User: A phenylalanine sits in a hydrophobic patch on my target, an AAA+ ATPase domain-containing protein from leotiomyceta. How does my minibinder meet it?

Target: MSLEPDYNPDFNLGMRTEVQQLNQVLMSSSTGMGFIMLLSGEPGVGKTLTAESVAEEMRQPLYIMSASELGETAVEVEEALEQVLELTSKWNAILLLDECDMFLEARSTSDIRRNRLVSIFLRQIEYYRGVMFLTSNRISDFDPAFESRIHLTIHYPALDIQSRLHVWKTFIQIGHLETKIRDKDLKALAKLELNGRQIKNIVKTARLLCKQERVPLAMEHIQMVLQVKKGSLL

Starting binder: MERRYYFTIRGNFPEEQKRLFEVIFRALLRLFSGKLSRESIRAFRRFVEEALESDDGSTLTLELPLEDAEELRELE

A model of the two together, with the target as the first chain:
Amino acid sequence: MSLEPDYNPDFNLGMRTEVQQLNQVLMSSSTGMGFIMLLSGEPGVGKTLTAESVAEEMRQPLYIMSASELGETAVEVEEALEQVLELTSKWNAILLLDECDMFLEARSTSDIRRNRLVSIFLRQIEYYRGVMFLTSNRISDFDPAFESRIHLTIHYPALDIQSRLHVWKTFIQIGHLETKIRDKDLKALAKLELNGRQIKNIVKTARLLCKQERVPLAMEHIQMVLQVKKGSLL
Amino acid sequence: MERRYYFTIRGNFPEEQKRLFEVIFRALLRLFSGKLSRESIRAFRRFVEEALESDDGSTLTLELPLEDAEELRELE
């Protein structure tokens, strides 16, 4: 199966050269020429796909890293971030820094440690000259200083039904375990207005139920978890 | 539940950055073409043009509805 029915390498060659030339100018020129995008939305809504699509259009490698990998202390985060930004600048790579929620949060008088982490992050991205994607699951409460440093923000809507169907199918098929859940069941589940984290947790709990009963995962297990979850959401 | 994309662009781009953004914009349009109506695509183009023409550093916001209703019918 082809990824893009209309994709033609020969057609895209000219565009690739133009992007490479523009990116090289931005990487080698003076201060303030980076491009920083914030992608906010629940897991599975297409944030990583967006970064991949832009990197493909730009014909540049995409370096993906979780913000949690930067470390726990301010010193660790500062050192790790400097190294990553230097590496991606040197290799002309596009950086996707995933799950930046804790570094984007608004600074407050009551959390000095977090304030320092946010301040370090703000300082480092101000000087970055490359293309960077930041992802977050939060919609609001970003530190106001990020508005001046982020050039484009995209907030993705909750998963559409096709995406939810894929998420349900993916989690149900994890581990190559037997299941009695059919495509019709998946379509019904996809109509439920749940985010990716809720779907993951529901399947995980349902698997524990079917494992305890020593039977394949079935809709009865999912429905039982959904009924309990409805009660707890009240 | 919100079934909309929200886009925010900070205007007042240096000329070199405008060219990079135009390339990124093309990638975004290509990616979203199957998810947005033609009217929404036109609105997005106008939004980008307004942001590129802005010289006061203002922030522009656009809301676009998700067009997966037709895809939902096909899933049945």
């Amino acid at each position: 199966m082809s990824l893009e029915p209309d994709y033609n390498p020969d057609f895209n060659l000219g565009m690739r050269t133009e992007v490479q030339q523009l990116n090289q100018v931005l990487m080698s020129s003076s201060t303030g020429m980076g491009f920083i995008m914030l992608l906010s939305g629940e897991p599975g809504v297409g944030k990583t796909l967006t970064a991949e699509s832009v990197a493909e259009e730009m014909r540049q490698p995409l370096y993906i890293m979780s913000a949690s990998e930067l470390g726990e202390t301010a010193v660790e985060v500062e050192e790790a971030l400097e190294q990553v930004l230097e590496l991606t600048s040197k290799w002309n790579a596009i950086l996707l820094l995933d799950e930046c929620d804790m570094f984007l949060e608004a600074r407050s008088t009551s959390d000095i440690r977090r304030n320092r982490l946010v301040s370090i992050f703000l300082r480092q991205i101000e000087y970055y000259r490359g293309v960077m994607f930041l992802t977050s699951n939060r919609i609001s409460d970003f530190d106001p200083a990020f508005e001046s440093r982020i050039h484009l923000t995209i907030h993705y809507p909750a998963l559409d039904i096709q995406s939810r169907l894929h998420v349900w199918k993916t989690f149900i098929q994890i581990g190559h375990l037997e299941t009695k859940i059919r495509d019709k069941d998946l379509k019904a589940l996809a109509k439920l207005e749940l985010n990716g984290r809720q779907i993951k947790n529901i399947v995980k709990t349902a698997r524990l139920l079917c494992k305890q009963e020593r039977v394949p995962l079935a809709m009865e297990h999912i429905q039982m978890v959904l009924q309990v979850k409805k009660g707890s959401l009240l | 539940m919100e079934r909309r994309y929200y886009f925010t662009i900070r205007g007042n781009f240096p000329e070199e950055q405008k060219r990079l953004f135009e390339v990124i914009f093309r990638a975004l349009l290509r990616l979203f073409s199957g998810k947005l109506s033609r009217e929404s695509i036109r609105a997005f183009r106008r939004f980008v043009e307004e942001a590129l023409e802005s010289d006061d550093g203002s922030t522009l916001t656009l809301e676009l509805p998700l067009e997966d209703a037709e895809e939902l019918r096909e899933l049945e």

Expert: The binder's first helix covers that residue, target F35, while its first strand pairs with target residues H151 to H155. All structures and binding effects here are computed estimates, untested by experiment.

User: Binder F7 rests against target I154, while N12 has no steady partner. How does binding shift with F to Q at position 7 and N to L at 12?

Expert: Predicted binding shifts sharply downward, and no reliable pose emerges. Polar glutamine may suit the isoleucine poorly, though neither mutation is isolated.

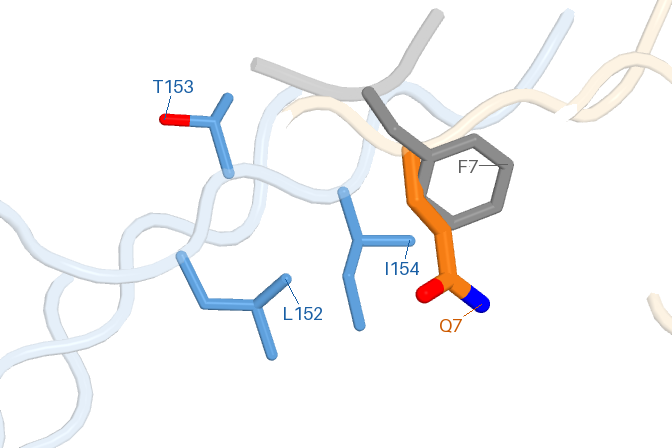
F to Q at position 7 near target L152, T153 and I154, with the old side chain gray, the new orange and the target blue. Each close-up shows one of several predicted models, with close polar atoms joined by dashes; the text follows the consensus of the predictions, so the two can differ.

User: Binder F7 and L28 both touch target I154. Is a design with F to Y at 7 and L to W at 28 worse than the parent sequence?

Expert: Yes, predicted to be far worse, with no dependable placement. The larger side chains may crowd their shared partner.

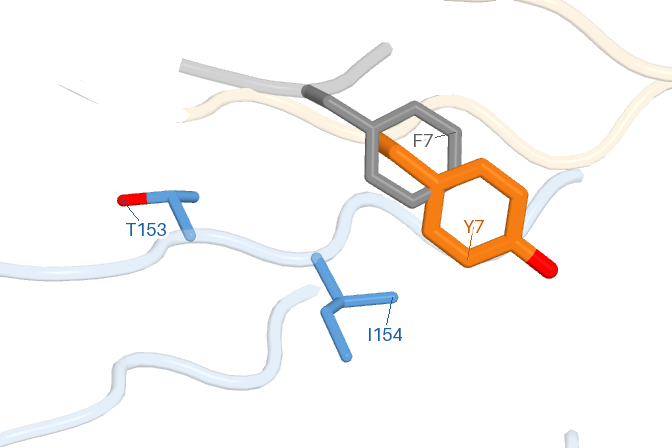
F to Y at position 7, beside target T153 and I154.

User: Binder R10 touches target E147 and hydrogen-bonds to H151, backbone to backbone. Would R to L at 10, with L to F at 28 beside target I154, improve our hit?

Expert: No, a large predicted setback. L10 keeps the backbone bond and F28 reaches target T50, L152 and I154, but binder Q17 loses its hydrogen bond to target H151. The bulkier ring may unsettle the helix.

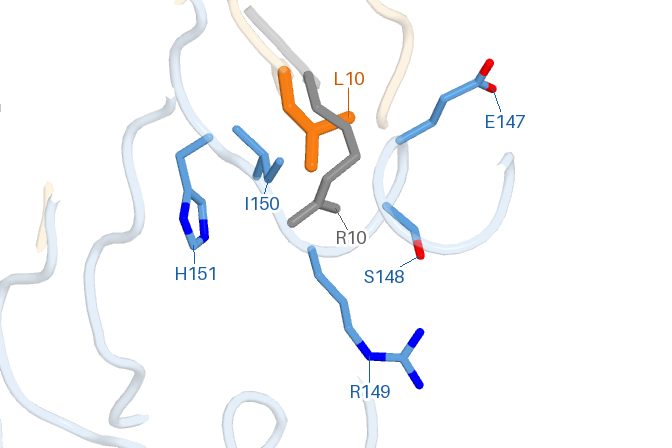
R to L at position 10, alongside target E147 through H151.

User: Rate F to Y at 7, R to V at 10, L to I at 72 and E to L at 76. The first three originals touch target I154, E147 and I161, respectively; E76 has no steady contact.

Expert: Very harmful, most likely, and the pose is uncertain. Tyrosine at 7 is again a suspect, among several.

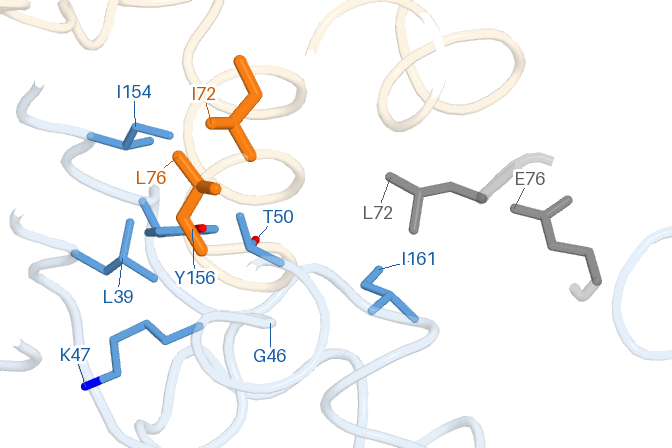
E to L at 76 and L to I at 72, overlaid on the earlier pose near target K47, T50 and I161.

User: How does binding shift with E to W at 2 and F to Q at 13? Binder E2 grazes target P157 and A158, and F13 lies against target H151.

Expert: It is predicted to drop steeply. Without a trustworthy pose, contacts cannot explain why.

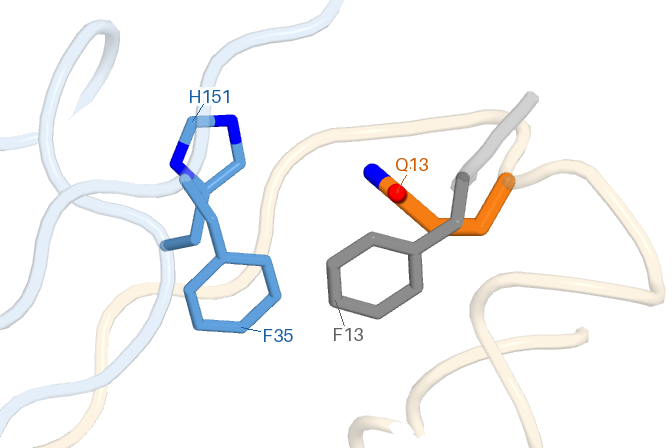
F to Q at position 13, overlaid on the earlier pose near target F35 and H151.

User: Take Y to L at 6, F to M at 13, L to I at 20 and A to T at 27. On the target, Y6 touches H155; F13 touches H151; L20 touches L26, F35, M58 and V131; and A27 touches V54 and E57. Is this design worse?

Expert: No, it's predicted to bind better and becomes the parent sequence. L6 keeps the backbone bond to target H155, I20 retains target F35 and V131, and M13 only brushes F35. T27 meets target S53 and V54, while binder V23 gains target E57. The helix may sit more snugly, but no single mutation earns the credit.

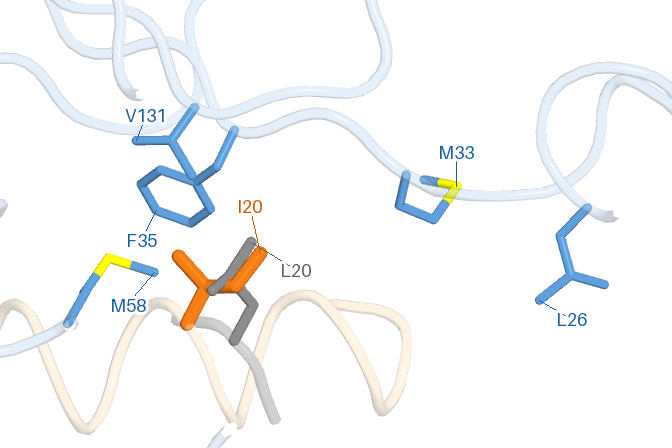
L to I at position 20, among target L26, F35, M58 and V131.

User: Binder T8 pairs with target T153, and M13 skims target F35. Would T to I at 8 and M to L at 13 improve our hit?

Expert: No, the predicted change is lateral, so the parent stays. I8 adds packing against target T153 and keeps the backbone bond, which probably matters more. L13 just grazes target H151.

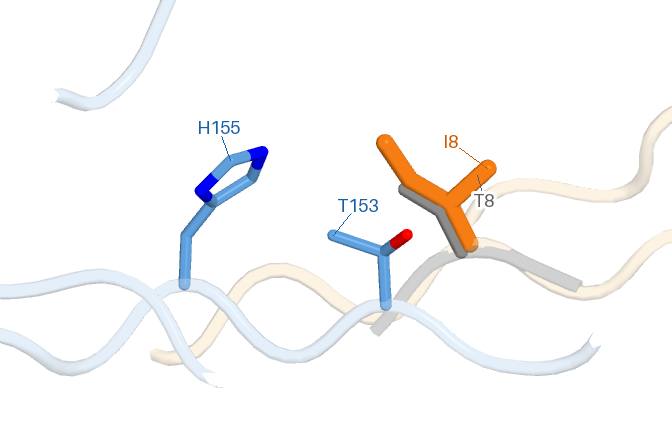
T to I at position 8, beside target T153 and H155.

User: Rate Y to M at 5 and Q to S at 17. Binder Y5 covers target Y156 and P157; Q17 touches target M33 and F35 and hydrogen-bonds to G34 and H151.

Expert: Neutral, most likely, and not carried forward. M5 keeps both partners, while the shorter S17 loses the hydrogen bonds, suggesting they are dispensable here.

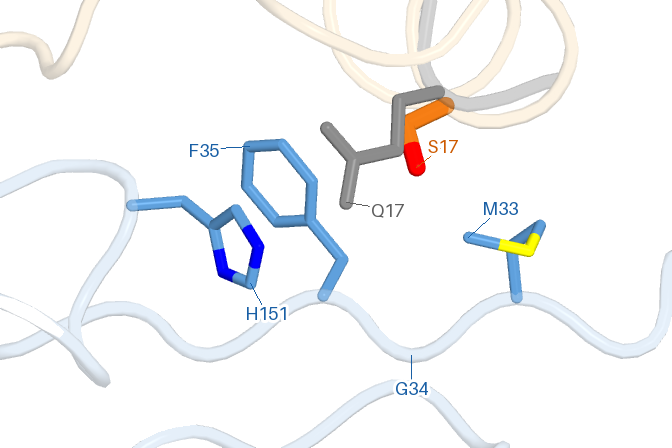
Q to S at position 17, near target M33, G34, F35 and H151.

User: Binder R10 now touches target S148 and still pairs with H151; binder L66 meets target P157. How does binding shift with R to P at 10 and L to I at 66?

Expert: Far downward, by prediction. The binder moves, although I66 still reaches target P157. Proline lacks an amide hydrogen and loses the backbone bond, but either mutation could be responsible.

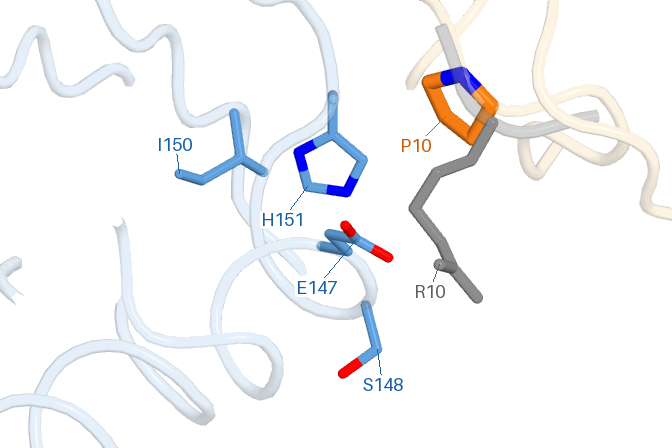
R to P at position 10, near target E147, S148 and H151.

User: Consider R to A at 3, R to F at 4, M to Y at 13 and L to W at 66. Both arginines graze target P157, L66 rests on it, and M13 skims target F35. Is this worse than the parent sequence?

Expert: Yes, predicted to be much worse. In an altered pose, A3 meets target P157, W66 loses contact, and Y13 bonds to target H151's backbone while binder R10 lets go. The added rings may not fit the earlier arrangement.

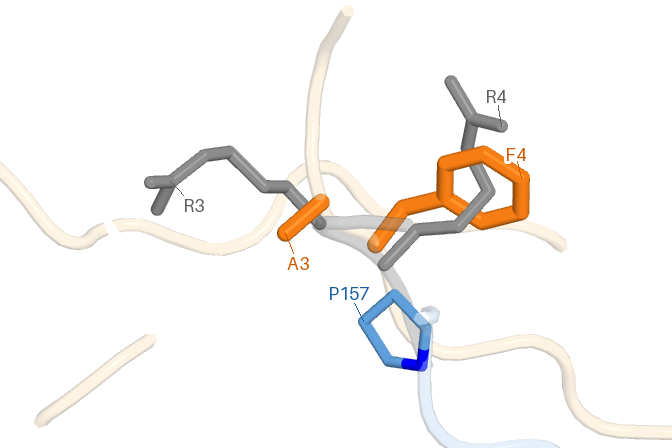
R to A at 3 and R to F at 4 near target P157, with the old binder overlaid on the new pose.

User: Binder F21 touches target F35 and L152; binder L75 touches target I161, Q162 and L165. Would F to H at 21 and L to Q at 75 improve our hit?

Expert: No, a predicted setback. H21 keeps only target F35, and Q75 has no steady partner. More polar side chains probably suit these largely hydrophobic surfaces less well.

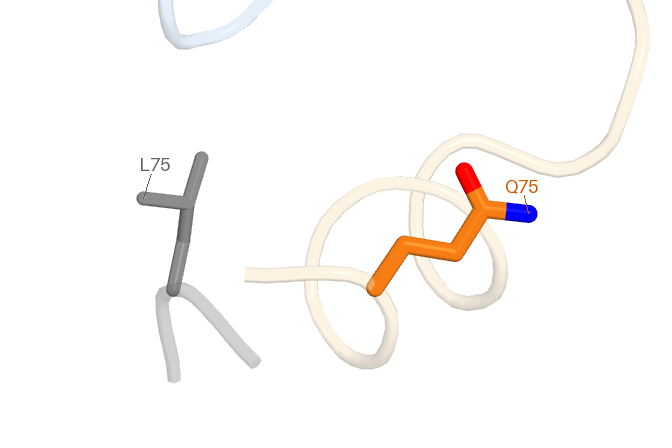
L to Q at position 75, with the old binder overlaid on the new pose and no target residue close enough to draw.

User: Rate T to V at 8, R to P at 10, Q to N at 17 and F to V at 32. The originals' target partners include T153, H151, G34 and Y156, respectively.

Expert: Neutral, most likely, so the parent stands. V8 and N17 keep hydrogen bonds to target T153 and G34, while V32 loses contact. P10 again forfeits its backbone bond, so proline seems tolerable in this combination, casting suspicion on the earlier mutation at 66.

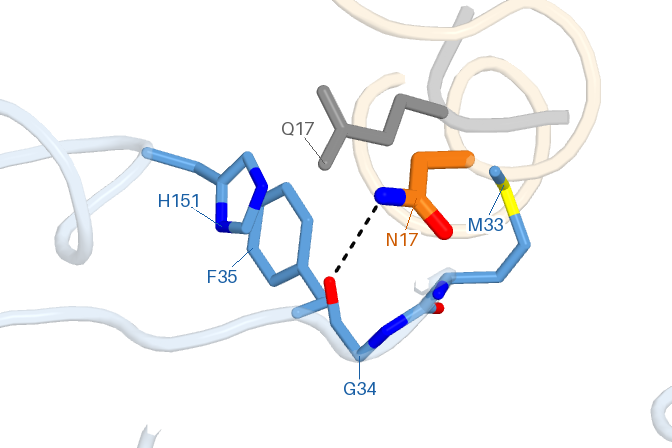
Q to N at position 17, near target M33, G34, F35 and H151.

User: How does binding shift with R to W at 4, L to Y at 31, L to M at 66 and E to F at 76? Binder R4 and L66 border target P157, L31 touches target L49, T50 and S53, and E76 is unengaged.

Expert: Expected binding falls sharply. Y31 hydrogen-bonds to target L49 and S53, and F76 reaches target L39, T50, I154 and Y156. However, the binder moves, with Y5 and M66 leaving target P157 and L28 leaving target I154. The new contacts apparently fail to compensate.

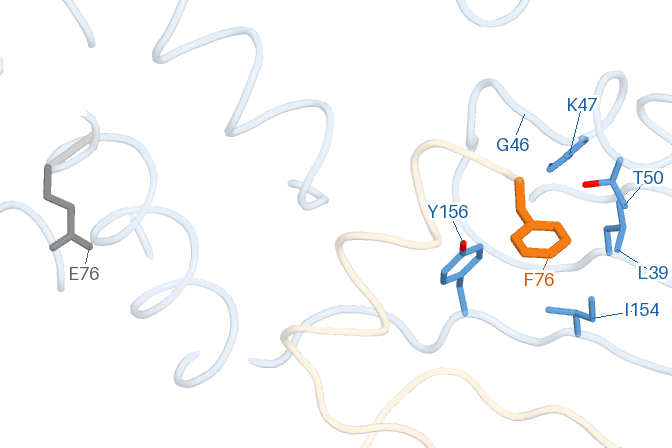
E to F at position 76 near target L39, K47, I154 and Y156, with the old binder overlaid on the new pose.

User: Take E to K at 2, F to V at 21, I to L at 24 and F to L at 32. On the target, E2 grazes P157; F21 touches F35 and L152; I24 touches F35, M37 and V54; and F32 touches Y156. Is this design worse?

Expert: No, they're predicted to be comparable, and the parent remains. K2 and L32 lack steady partners, but V21 keeps target F35 and L24 meets target M37 and L152. This patch seems to accept rearranged hydrophobic packing.

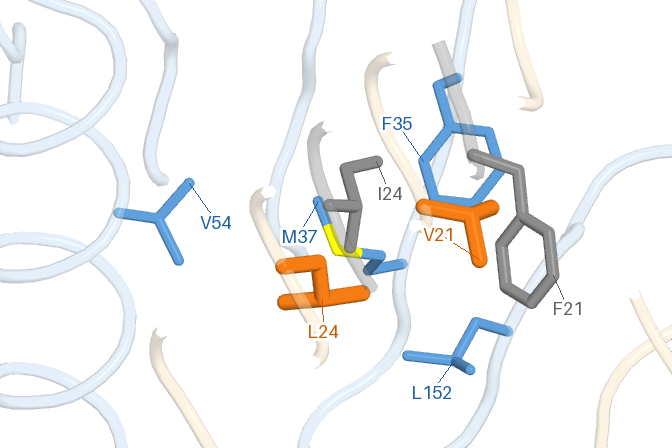
I to L at 24 and F to V at 21, among target F35, M37, V54 and L152.

User: Binder R4 lightly touches target H155, Y156 and P157, and P14 grazes target M33. Would R to Y at 4 and P to T at 14 improve our hit?

Expert: Yes, a predicted improvement, and both mutations are kept. The new residues make the same faint contacts and binder L75 leaves target I161, so the contacts don't explain the gain.

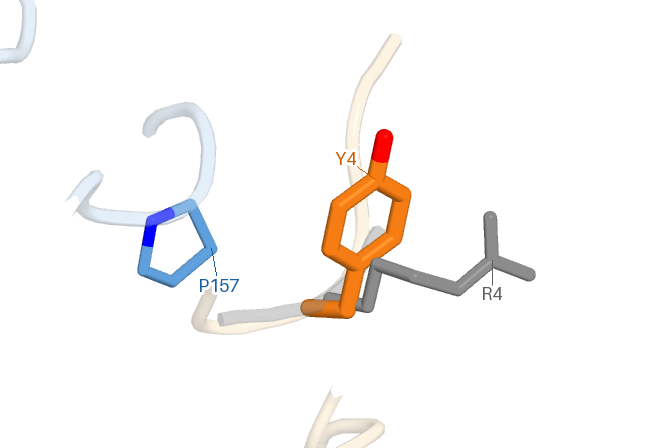
R to Y at position 4, beside target P157.

User: Which design is best overall, and what does this target want?

Expert: The best predicted binder carries Y4, L6, M13, T14, I20 and T27: MERYYLFTIRGNMTEEQKRIFEVIFRTLLRLFSGKLSRESIRAFRRFVEEALESDDGSTLTLELPLEDAEELRELE

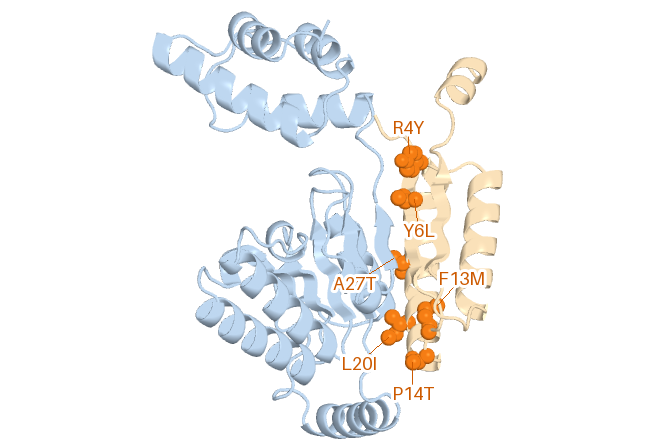
The whole final complex, with the target pale blue, the binder pale orange and side chains changed from the start as orange spheres.

The predictions favor a strand whose backbone at positions 6, 8 and 10 pairs with target H155, T153 and H151, with some freedom in side chains. Alongside it, binder F7 and L28 share target I154, I9 meets target L152, and Y5 and L66 flank target P157.

On the helix, they favor hydrophobic side chains at 20, 21 and 24 over target F35, a small one at 27, and leucine at 31 against target L49, T50 and S53. Binder R26 and R30 offer positive charge to target E57.

They argue against polar groups at 7, aromatic rings at 28, replacing L66, and making 21 and 75 polar together. Each caution comes from combined mutations, so individual blame remains an inference.